The target is CutA1, a divalent ion tolerance protein from an unclassified member of the Microgenomates group. The sequence used here may be only one domain of it.

Target sequence: MVYTTCEDENEAKKIGKYLLKKRLAGCINIYPQMHSMFWWPPKKNKLDQTDEAVLVIKTMDYQFTALERAILEVHSYESPEIIALPVLFSNEKYLEWIKGETSFVEEGKVETSKSK

The starting design, a 94-residue minibinder: GETEQEKLLRKARKLIEKQYKAYQKLKELAKNGEISGKELKLRMIDVYLDATDIFYEAGFTPSEIDELAYAARNGTKEELDKLAEKYLEKHRKQ

Predicted complex (target, then binder):
């Protein structure tokens, strides 16, 4: 499961659709508004805040490198937050569905591994 | 008569050309400063998305769709047309 934040809901929808159509994601969830609070600039002891959208991406672990690259190509932020969270357990049918939608068979082959 | 598969492939060929022209226009707008680099990125997503449903319906694979989009965006018209003929012929025989 990958977590990233976007400037707004429109960006989250576009990036989410992009990742689905590339088969880098099997499912996405969008939280259209979230309030971020953080220390910024670095080491200045100043609280800052902004409103953003959250894009949650359901995919297989071996997709992360290609997924990160695709997000970085299209994300409006110069250095977006892209965090992978391990899913310890999932019901089997849901996992099979995510795996199936991110593993496309090309002429008798299944592309299920992209990492070492 | 034209079969449903032949109809889909004719639509796909038109979309390959439309996608190429759309990418060239967006690159020109960005080069002229009429859109920002951020706006270019978002609009290139739209161009990719606009074609994918027909490509999938015609039986194209994700890698074939990505190769066509990459060639349309970054290649010559000749390179794109060669790749397009290859995949259109492949799926015509299916």
């Amino acid at each position: 499961m990958v977590y990233t934040t976007c400037e707004d809901e429109n960006e989250a929808k576009k990036i989410g659709k992009y990742l689905l159509k590339k088969r880098l994601a099997g499912c996405i969830n969008i939280y259209p508004q979230m309030h971020s609070m953080f220390w910024w600039p670095p080491k200045k002891n100043k609280l800052d805040q902004t409103d953003e959208a959250v894009l949650v991406i359901k995919t297989m672990d071996y997709q992360f490198t290609a997924l990160e690259r695709a997000i970085l190509e299209v994300h409006s932020y110069e250095s977006p937050e892209i965090i992978a969270l391990p899913v310890l357990f999932s019901n089997e049918k849901y996992l099979e569905w995510i795996k199936g939608e991110t593993s496309f068979v090309e002429e008798g082959k299944v592309e299920t591994s992209k990492s070492k | 008569g034209e079969t449903e598969q032949e109809k889909l492939l004719r639509k796909a060929r038109k979309l390959i050309e439309k996608q190429y022209k759309a990418y060239q226009k967006l690159k020109e707008l960005a080069k002229n400063g009429e859109i920002s680099g951020k706006e270019l990125k978002l609009r290139m997503i739209d161009v990719y998305l606009d074609a994918t449903d027909i490509f999938y319906e015609a039986g194209f694979t994700p890698s074939e769709i990505d190769e066509l989009a990459y060639a349309a965006r970054n290649g010559t018209k000749e390179e794109l047309d060669k790749l397009a003929e290859k995949y259109l012929e492949k799926h015509r025989k299916q």

The site on the target includes a lysine-rich helical face (Lys14, Lys17, Tyr18, Lys21, Lys22) and a second helical patch around Glu73 and Val74. Loops carrying Glu7, Asp8, Arg23, Ser76 and Phe104 border it. The binder approaches mainly with helix 2, assisted by helix 3.

All structures and effects on binding described here come from a prediction model, not from laboratory measurement. Each trial edits the best design so far, called the parent sequence, and is compared with it. Edits are always to the binder.

## Trial 1: P62L, D66E, L80F

In binder helix 3, Pro62 rests against target Arg23 and Phe104, and Asp66 forms a salt bridge with target Lys22. Leu80, in helix 4, has no lasting target contact. With all three edited, computed binding goes down, and the model cannot place the binder reliably. Losing the proline or lengthening the acid may disturb the fit of helix 3, but the edits cannot be separated.

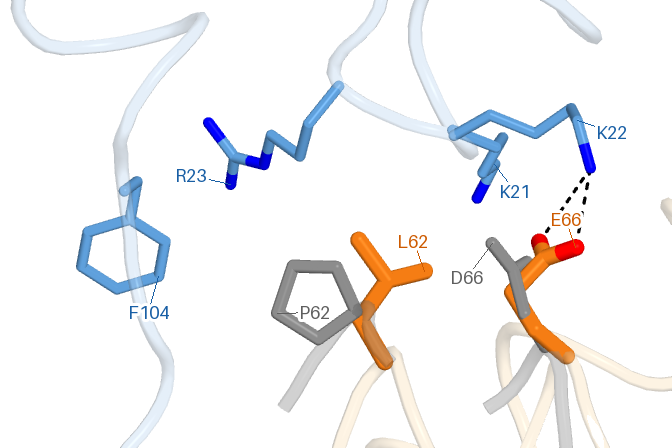
P62L and D66E near target Lys22, Arg23 and Phe104, with old side chains in gray, new ones in orange and target residues in blue. The close-ups each come from a single predicted structure, whose polar contacts are dashed; the description keeps to bonds found in a majority of the models.

## Trial 2: T52R

Binder Thr52, in helix 2, lies against target Lys21. Arginine here is predicted to be strongly deleterious, and no dependable docked structure emerges. A long, positive side chain probably suffers both crowding and repulsion beside Lys21, Lys22 and Arg23 of the target.

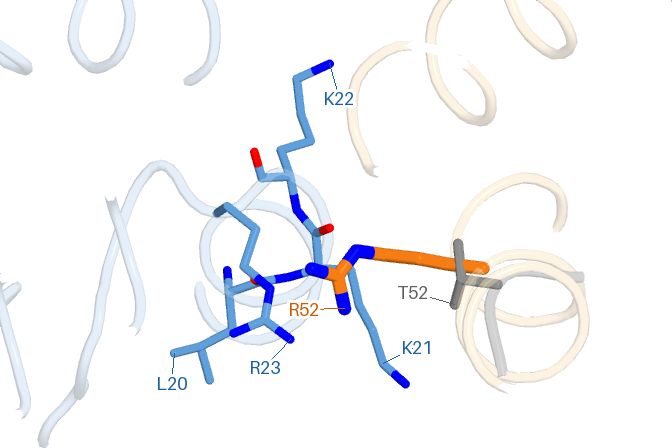
T52R, overlaid on the parent's pose, with target Lys21, Lys22 and Arg23.

## Trial 3: K41T

Lys41 of binder helix 2 leans on target Val74. The predicted effect of threonine is negative, and the binder's placement becomes uncertain. Lysine offers a long hydrocarbon stem as well as a charge, and a short, branched residue likely cannot reach far enough to replace it.

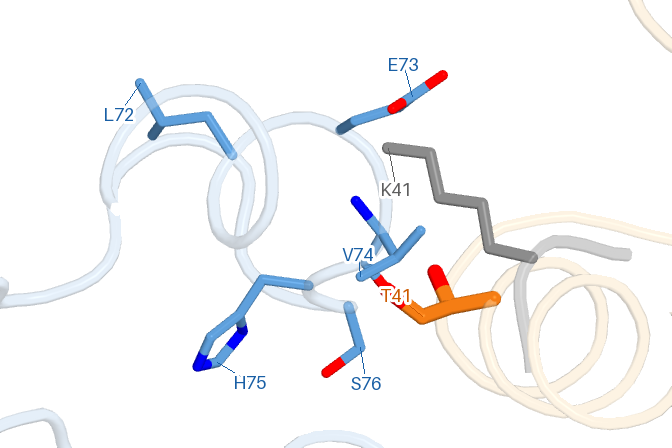
K41T beside the target stretch from Leu72 to Ser76.

## Trial 4: Y48V

Binder Tyr48, also in helix 2, sits against target Tyr18 and Lys22. The valine variant is far inferior by the score and has no well-defined position on the target. A broad ring can cover both a neighboring aromatic and a lysine stem, so valine presumably leaves a gap in the middle of the interface.

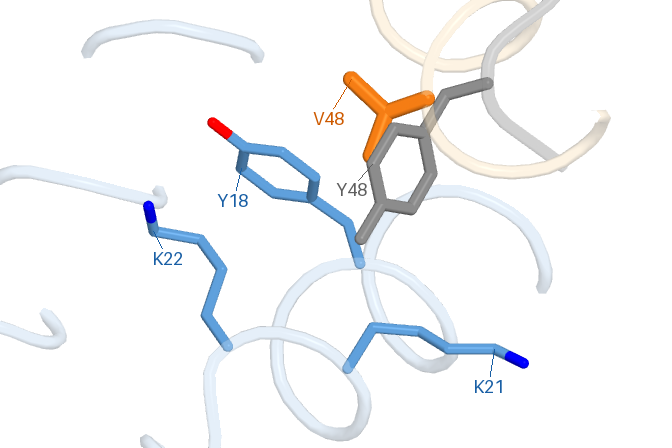
Y48V with target Tyr18, Lys21 and Lys22.

## Trial 5: K41Q, I45V, T61S

Binder Lys41 touches target Val74, while Ile45, one turn along, nestles among target Lys14, Tyr18 and Val74. Thr61, in a binder loop, meets target Phe104 and Glu106. Together the edits are predicted to destabilize the complex severely, leaving the docking unresolved. Each shortens or trims a contacting side chain, so lost packing is a plausible cause, though no single edit can be blamed.

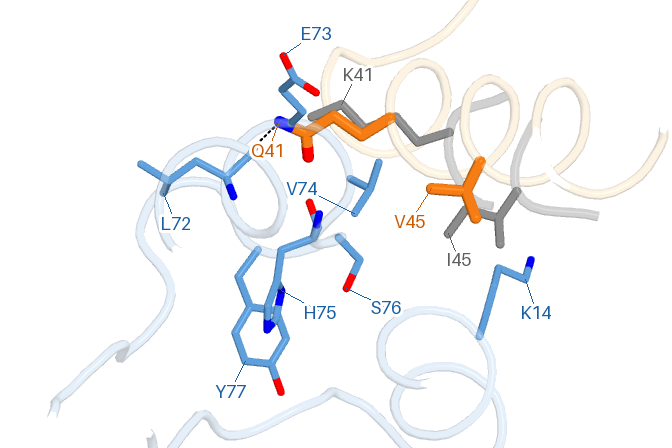
K41Q and I45V near target Lys14 and Val74.

## Trial 6: T52V

This edit replaces the hydroxyl of binder Thr52, next to target Lys21, with a methyl group. Computed binding goes up, and T52V enters the parent sequence. Val52 keeps the same partner. Valine has nearly the shape of threonine but is wholly nonpolar, which probably suits the lysine's hydrocarbon stem. Taken with the arginine result, this suggests a position for something compact and hydrophobic.

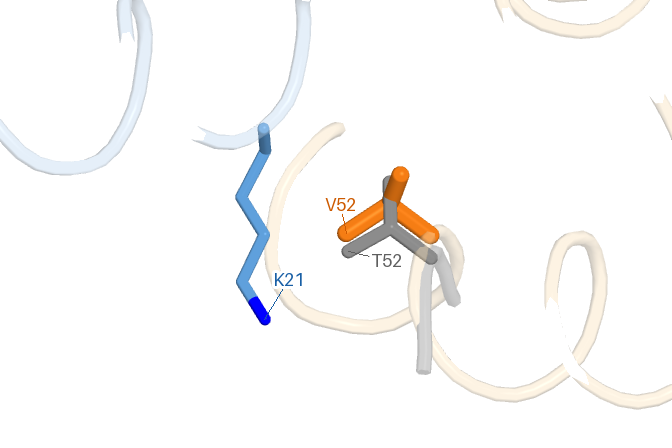
T52V against target Lys21.

## Trial 7: Y48Q, P62K, R73S

Binder Tyr48 contacts target Tyr18 and Lys22, and Pro62 contacts target Arg23 and Phe104. Arg73 of binder helix 3 forms a salt bridge with the target's Glu73. The predicted effect is strongly negative, with no trustworthy arrangement of the two chains. The variant gives up a ring, brings a positive charge near target Arg23 and removes an ion pair, and any of these could contribute.

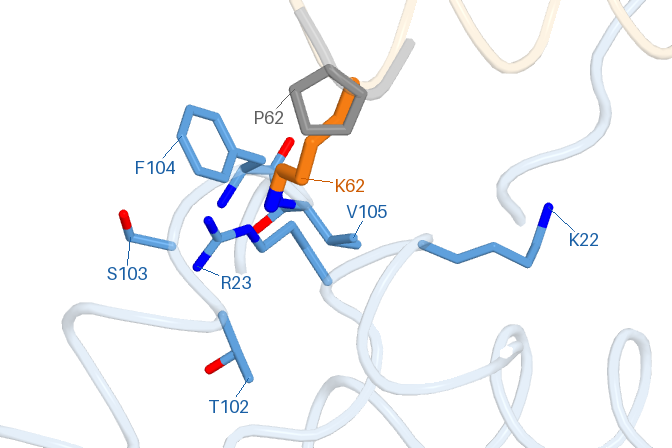
P62K, overlaid on the parent's pose, near target Lys22, Arg23 and Phe104.

## Trial 8: K38R, L42F, Y48F

All three edits fall in binder helix 2. In the current parent, Lys38 touches target Ser76, Leu42 touches Lys14, and Tyr48 touches Tyr18 and Lys22. The combination is predicted to be beneficial, and all three are carried forward.

Arg38 retains Ser76 and forms salt bridges with target Glu7 and Asp8. Phe42 spreads across target Asn10, Glu11 and Lys14, and Phe48 adds Lys21 to the tyrosine's partners. Arginine's broad charged tip suits adjacent acids, and flat rings suit the stems of long side chains. The credit cannot be divided, but position 48 evidently can do without its hydroxyl in this setting.

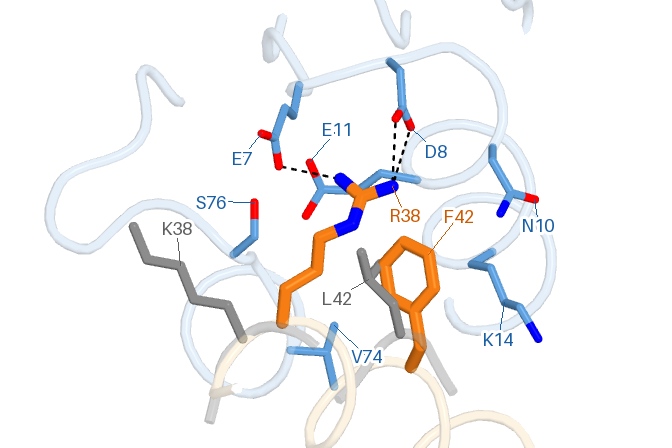
K38R and L42F with target Glu7, Asp8, Asn10, Glu11, Lys14 and Ser76.

## Trial 9: Q94N

Gln94 is the binder's last residue and makes no persistent contact with the target. Shortening it to asparagine is predicted to be neutral, so the parent sequence stays as it is. Asn94 finds no stable partner either, as might be expected of a conservative edit at a chain end.

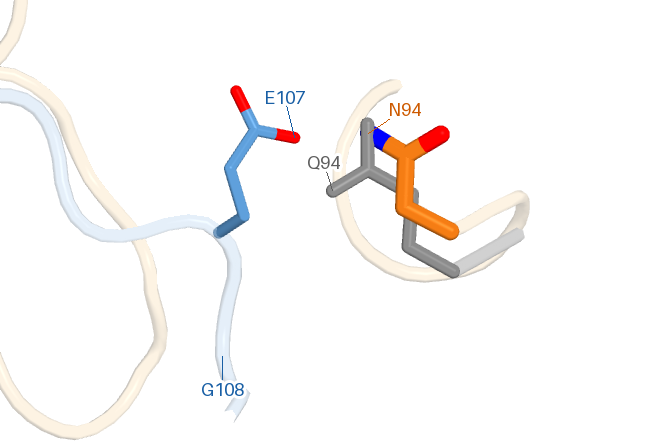
Q94N with target Glu107 and Gly108.

## Trial 10: K41Q, D46Q, Q94H

Binder Lys41 now both touches target Val74 and hydrogen-bonds to the backbone of His75. Asp46, in helix 2, pairs with target Lys14, while Gln94 has no regular partner. Computed binding goes down sharply, and the model no longer settles on a docking. Neutralizing the charges at 41 and 46 seems a likelier cause than editing the tail, although none of the edits is isolated.

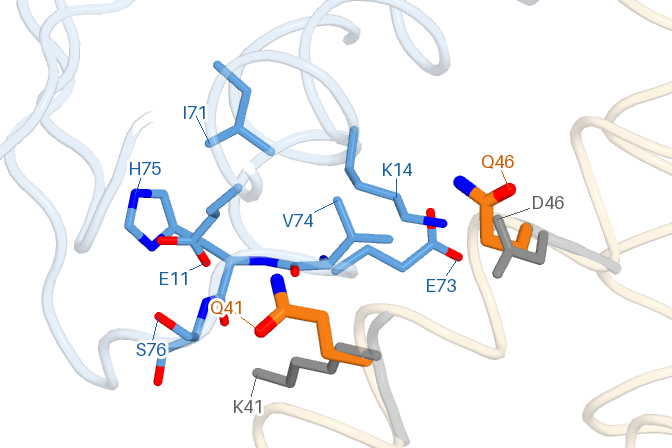
K41Q and D46Q, overlaid on the parent's pose, near target Lys14, Val74 and His75.

## Trial 11: Q24A

Gln24 lies in binder helix 1, clear of the target. Alanine leaves computed binding essentially unchanged and is not adopted. It also makes no steady contact, and its compatibility with helices may explain why it is tolerated.

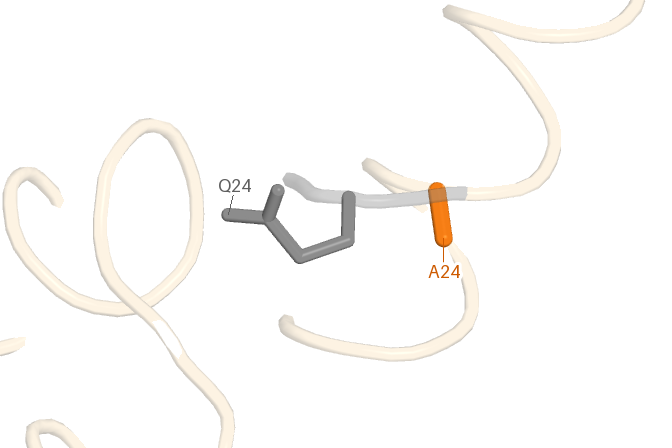
Q24A, with no target residue close enough to be drawn.

## Trial 12: E4L, E57T, G59T

Binder Glu4 in helix 1 and Glu57 in helix 2 have no sustained target contacts, and Gly59, in the following loop, only grazes target Glu106. The triple variant is far inferior by the score. Thr59 still brushes Glu106 and the other two remain unengaged, so the contacts do not explain the loss. The turn may need glycine's backbone freedom, or removing two acids may weaken attraction to a basic site.

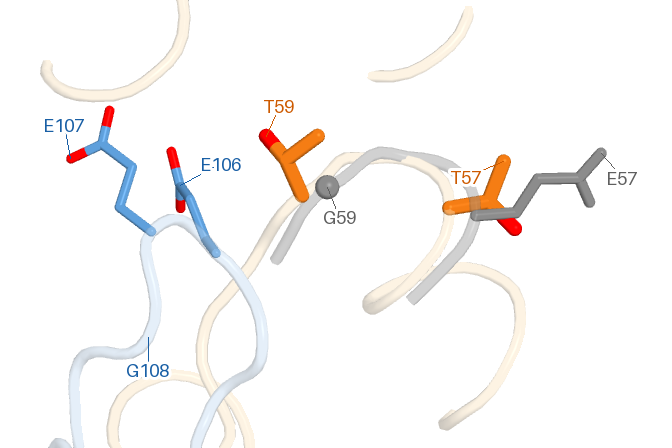
G59T and E57T near target Glu106, Glu107 and Gly108.

## Trial 13: D46E

Binder Asp46 forms a salt bridge with target Lys14, and glutamate extends it by one methylene. This is predicted to destabilize the complex substantially. Glu46 still makes the salt bridge, so the contacts offer no explanation. The shorter acid may hold the pair in a better geometry; keeping the charge alone does not appear to be enough.

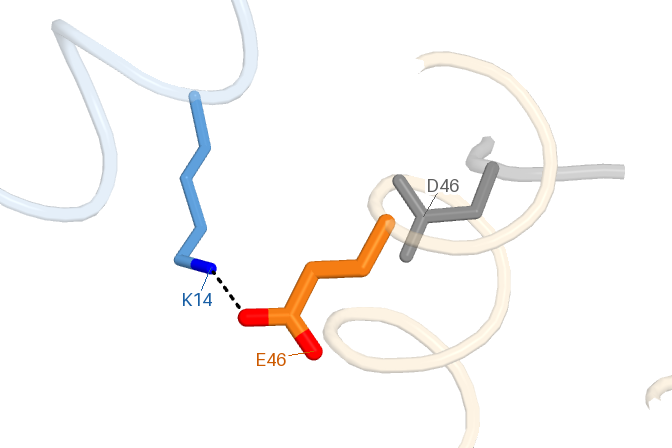
D46E with target Lys14.

## Trial 14: F42H

Binder Phe42 covers target Asn10, Glu11 and Lys14. With histidine in its place, the predicted effect is negative. His42 keeps Glu11 and Lys14 and gains a hydrogen bond to Glu11, but it loses Asn10, and binder Arg38 loses its salt bridge with target Asp8. The new hydrogen bond apparently does not repay the exchange of a large nonpolar ring for a smaller polar one.

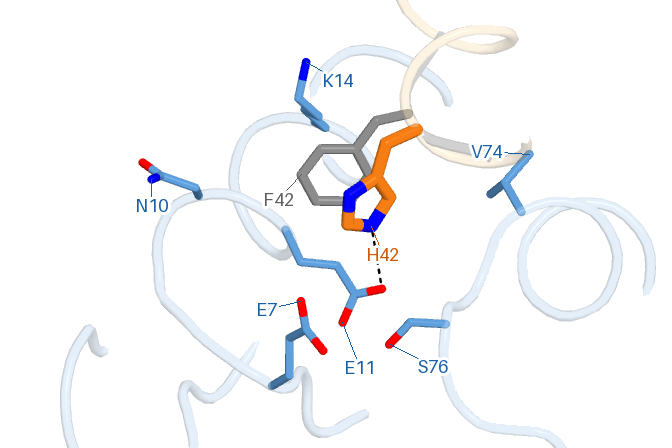
F42H with target Asn10, Glu11 and Lys14.

## Trial 15: M44I

Met44 sits in binder helix 2 without a consistent target contact. Isoleucine is predicted to stabilize the complex, and M44I joins the parent sequence. Ile44 makes only glancing contact with target Val74, while binder Phe42 slips off target Asn10. These small shifts hardly account for the gain, which may come from a less flexible side chain firming up the binder's own packing.

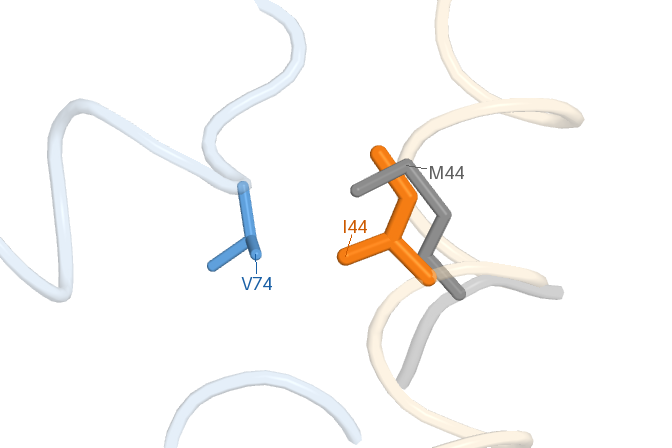
M44I near target Val74.

## Trial 16: Y56Q

Binder Tyr56, late in helix 2, hydrogen-bonds to the backbone of target Lys21. Glutamine is predicted to be deleterious. Gln56 loses that bond and only skims target Lys21 and Glu106. Although glutamine can donate hydrogen bonds, it probably lacks the reach and rigidity with which tyrosine presents its hydroxyl.

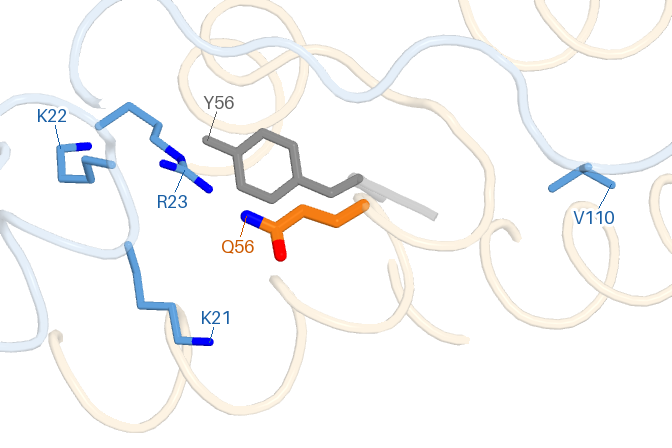
Y56Q with target Lys21, Lys22 and Arg23.

## The resulting design

The best design overall comes from trial 15 and carries K38R, L42F, M44I, Y48F and T52V, all in helix 2. It is far superior to the starting design by the score, and its interface is predicted with confidence.

Final sequence: GETEQEKLLRKARKLIEKQYKAYQKLKELAKNGEISGRELKFRIIDVFLDAVDIFYEAGFTPSEIDELAYAARNGTKEELDKLAEKYLEKHRKQ

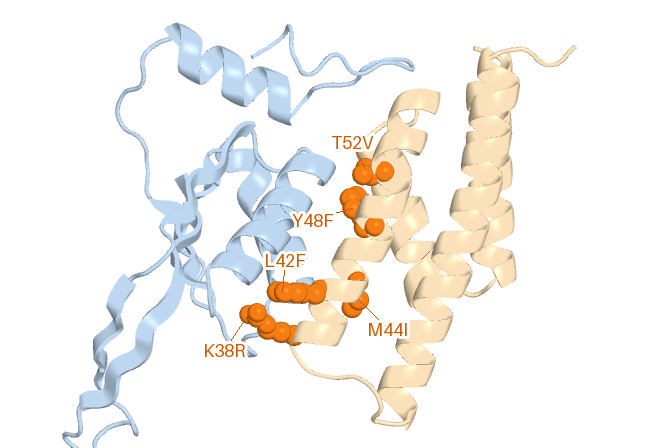
The whole final complex, with the target in pale blue, the binder in pale orange and side chains that differ from the start as orange spheres.

## What the target wants

The predictions favor a helix that lays nonpolar side chains over target Tyr18, Val74 and the surrounding lysine stems. On the binder, that means a large hydrophobic ring at 42, an aromatic at 48, a compact valine at 52 and a supporting isoleucine at 44. Ile45 and Leu49 complete this surface, though neither is tested alone.

Around that core, the favored design matches the target's charges. Binder Asp46, Asp53 and Asp66 meet target Lys14, Lys21 and Lys22, while binder Arg38 meets Glu7 and Asp8 and binder Arg73 meets Glu73. Binder Lys41 reaches the target backbone at Glu73 and His75, and Tyr56 reaches it at Lys21. Pro62 rests on target Arg23.

The predictions argue against shrinking 41 or 48, placing a bulky positive residue at 52, or substituting histidine at 42, glutamate at 46 or glutamine at 56. Pro62 and the turn around Gly59 also merit caution, although that evidence comes only from combined edits. Positions 24 and 94 accept modest single edits with no predicted gain.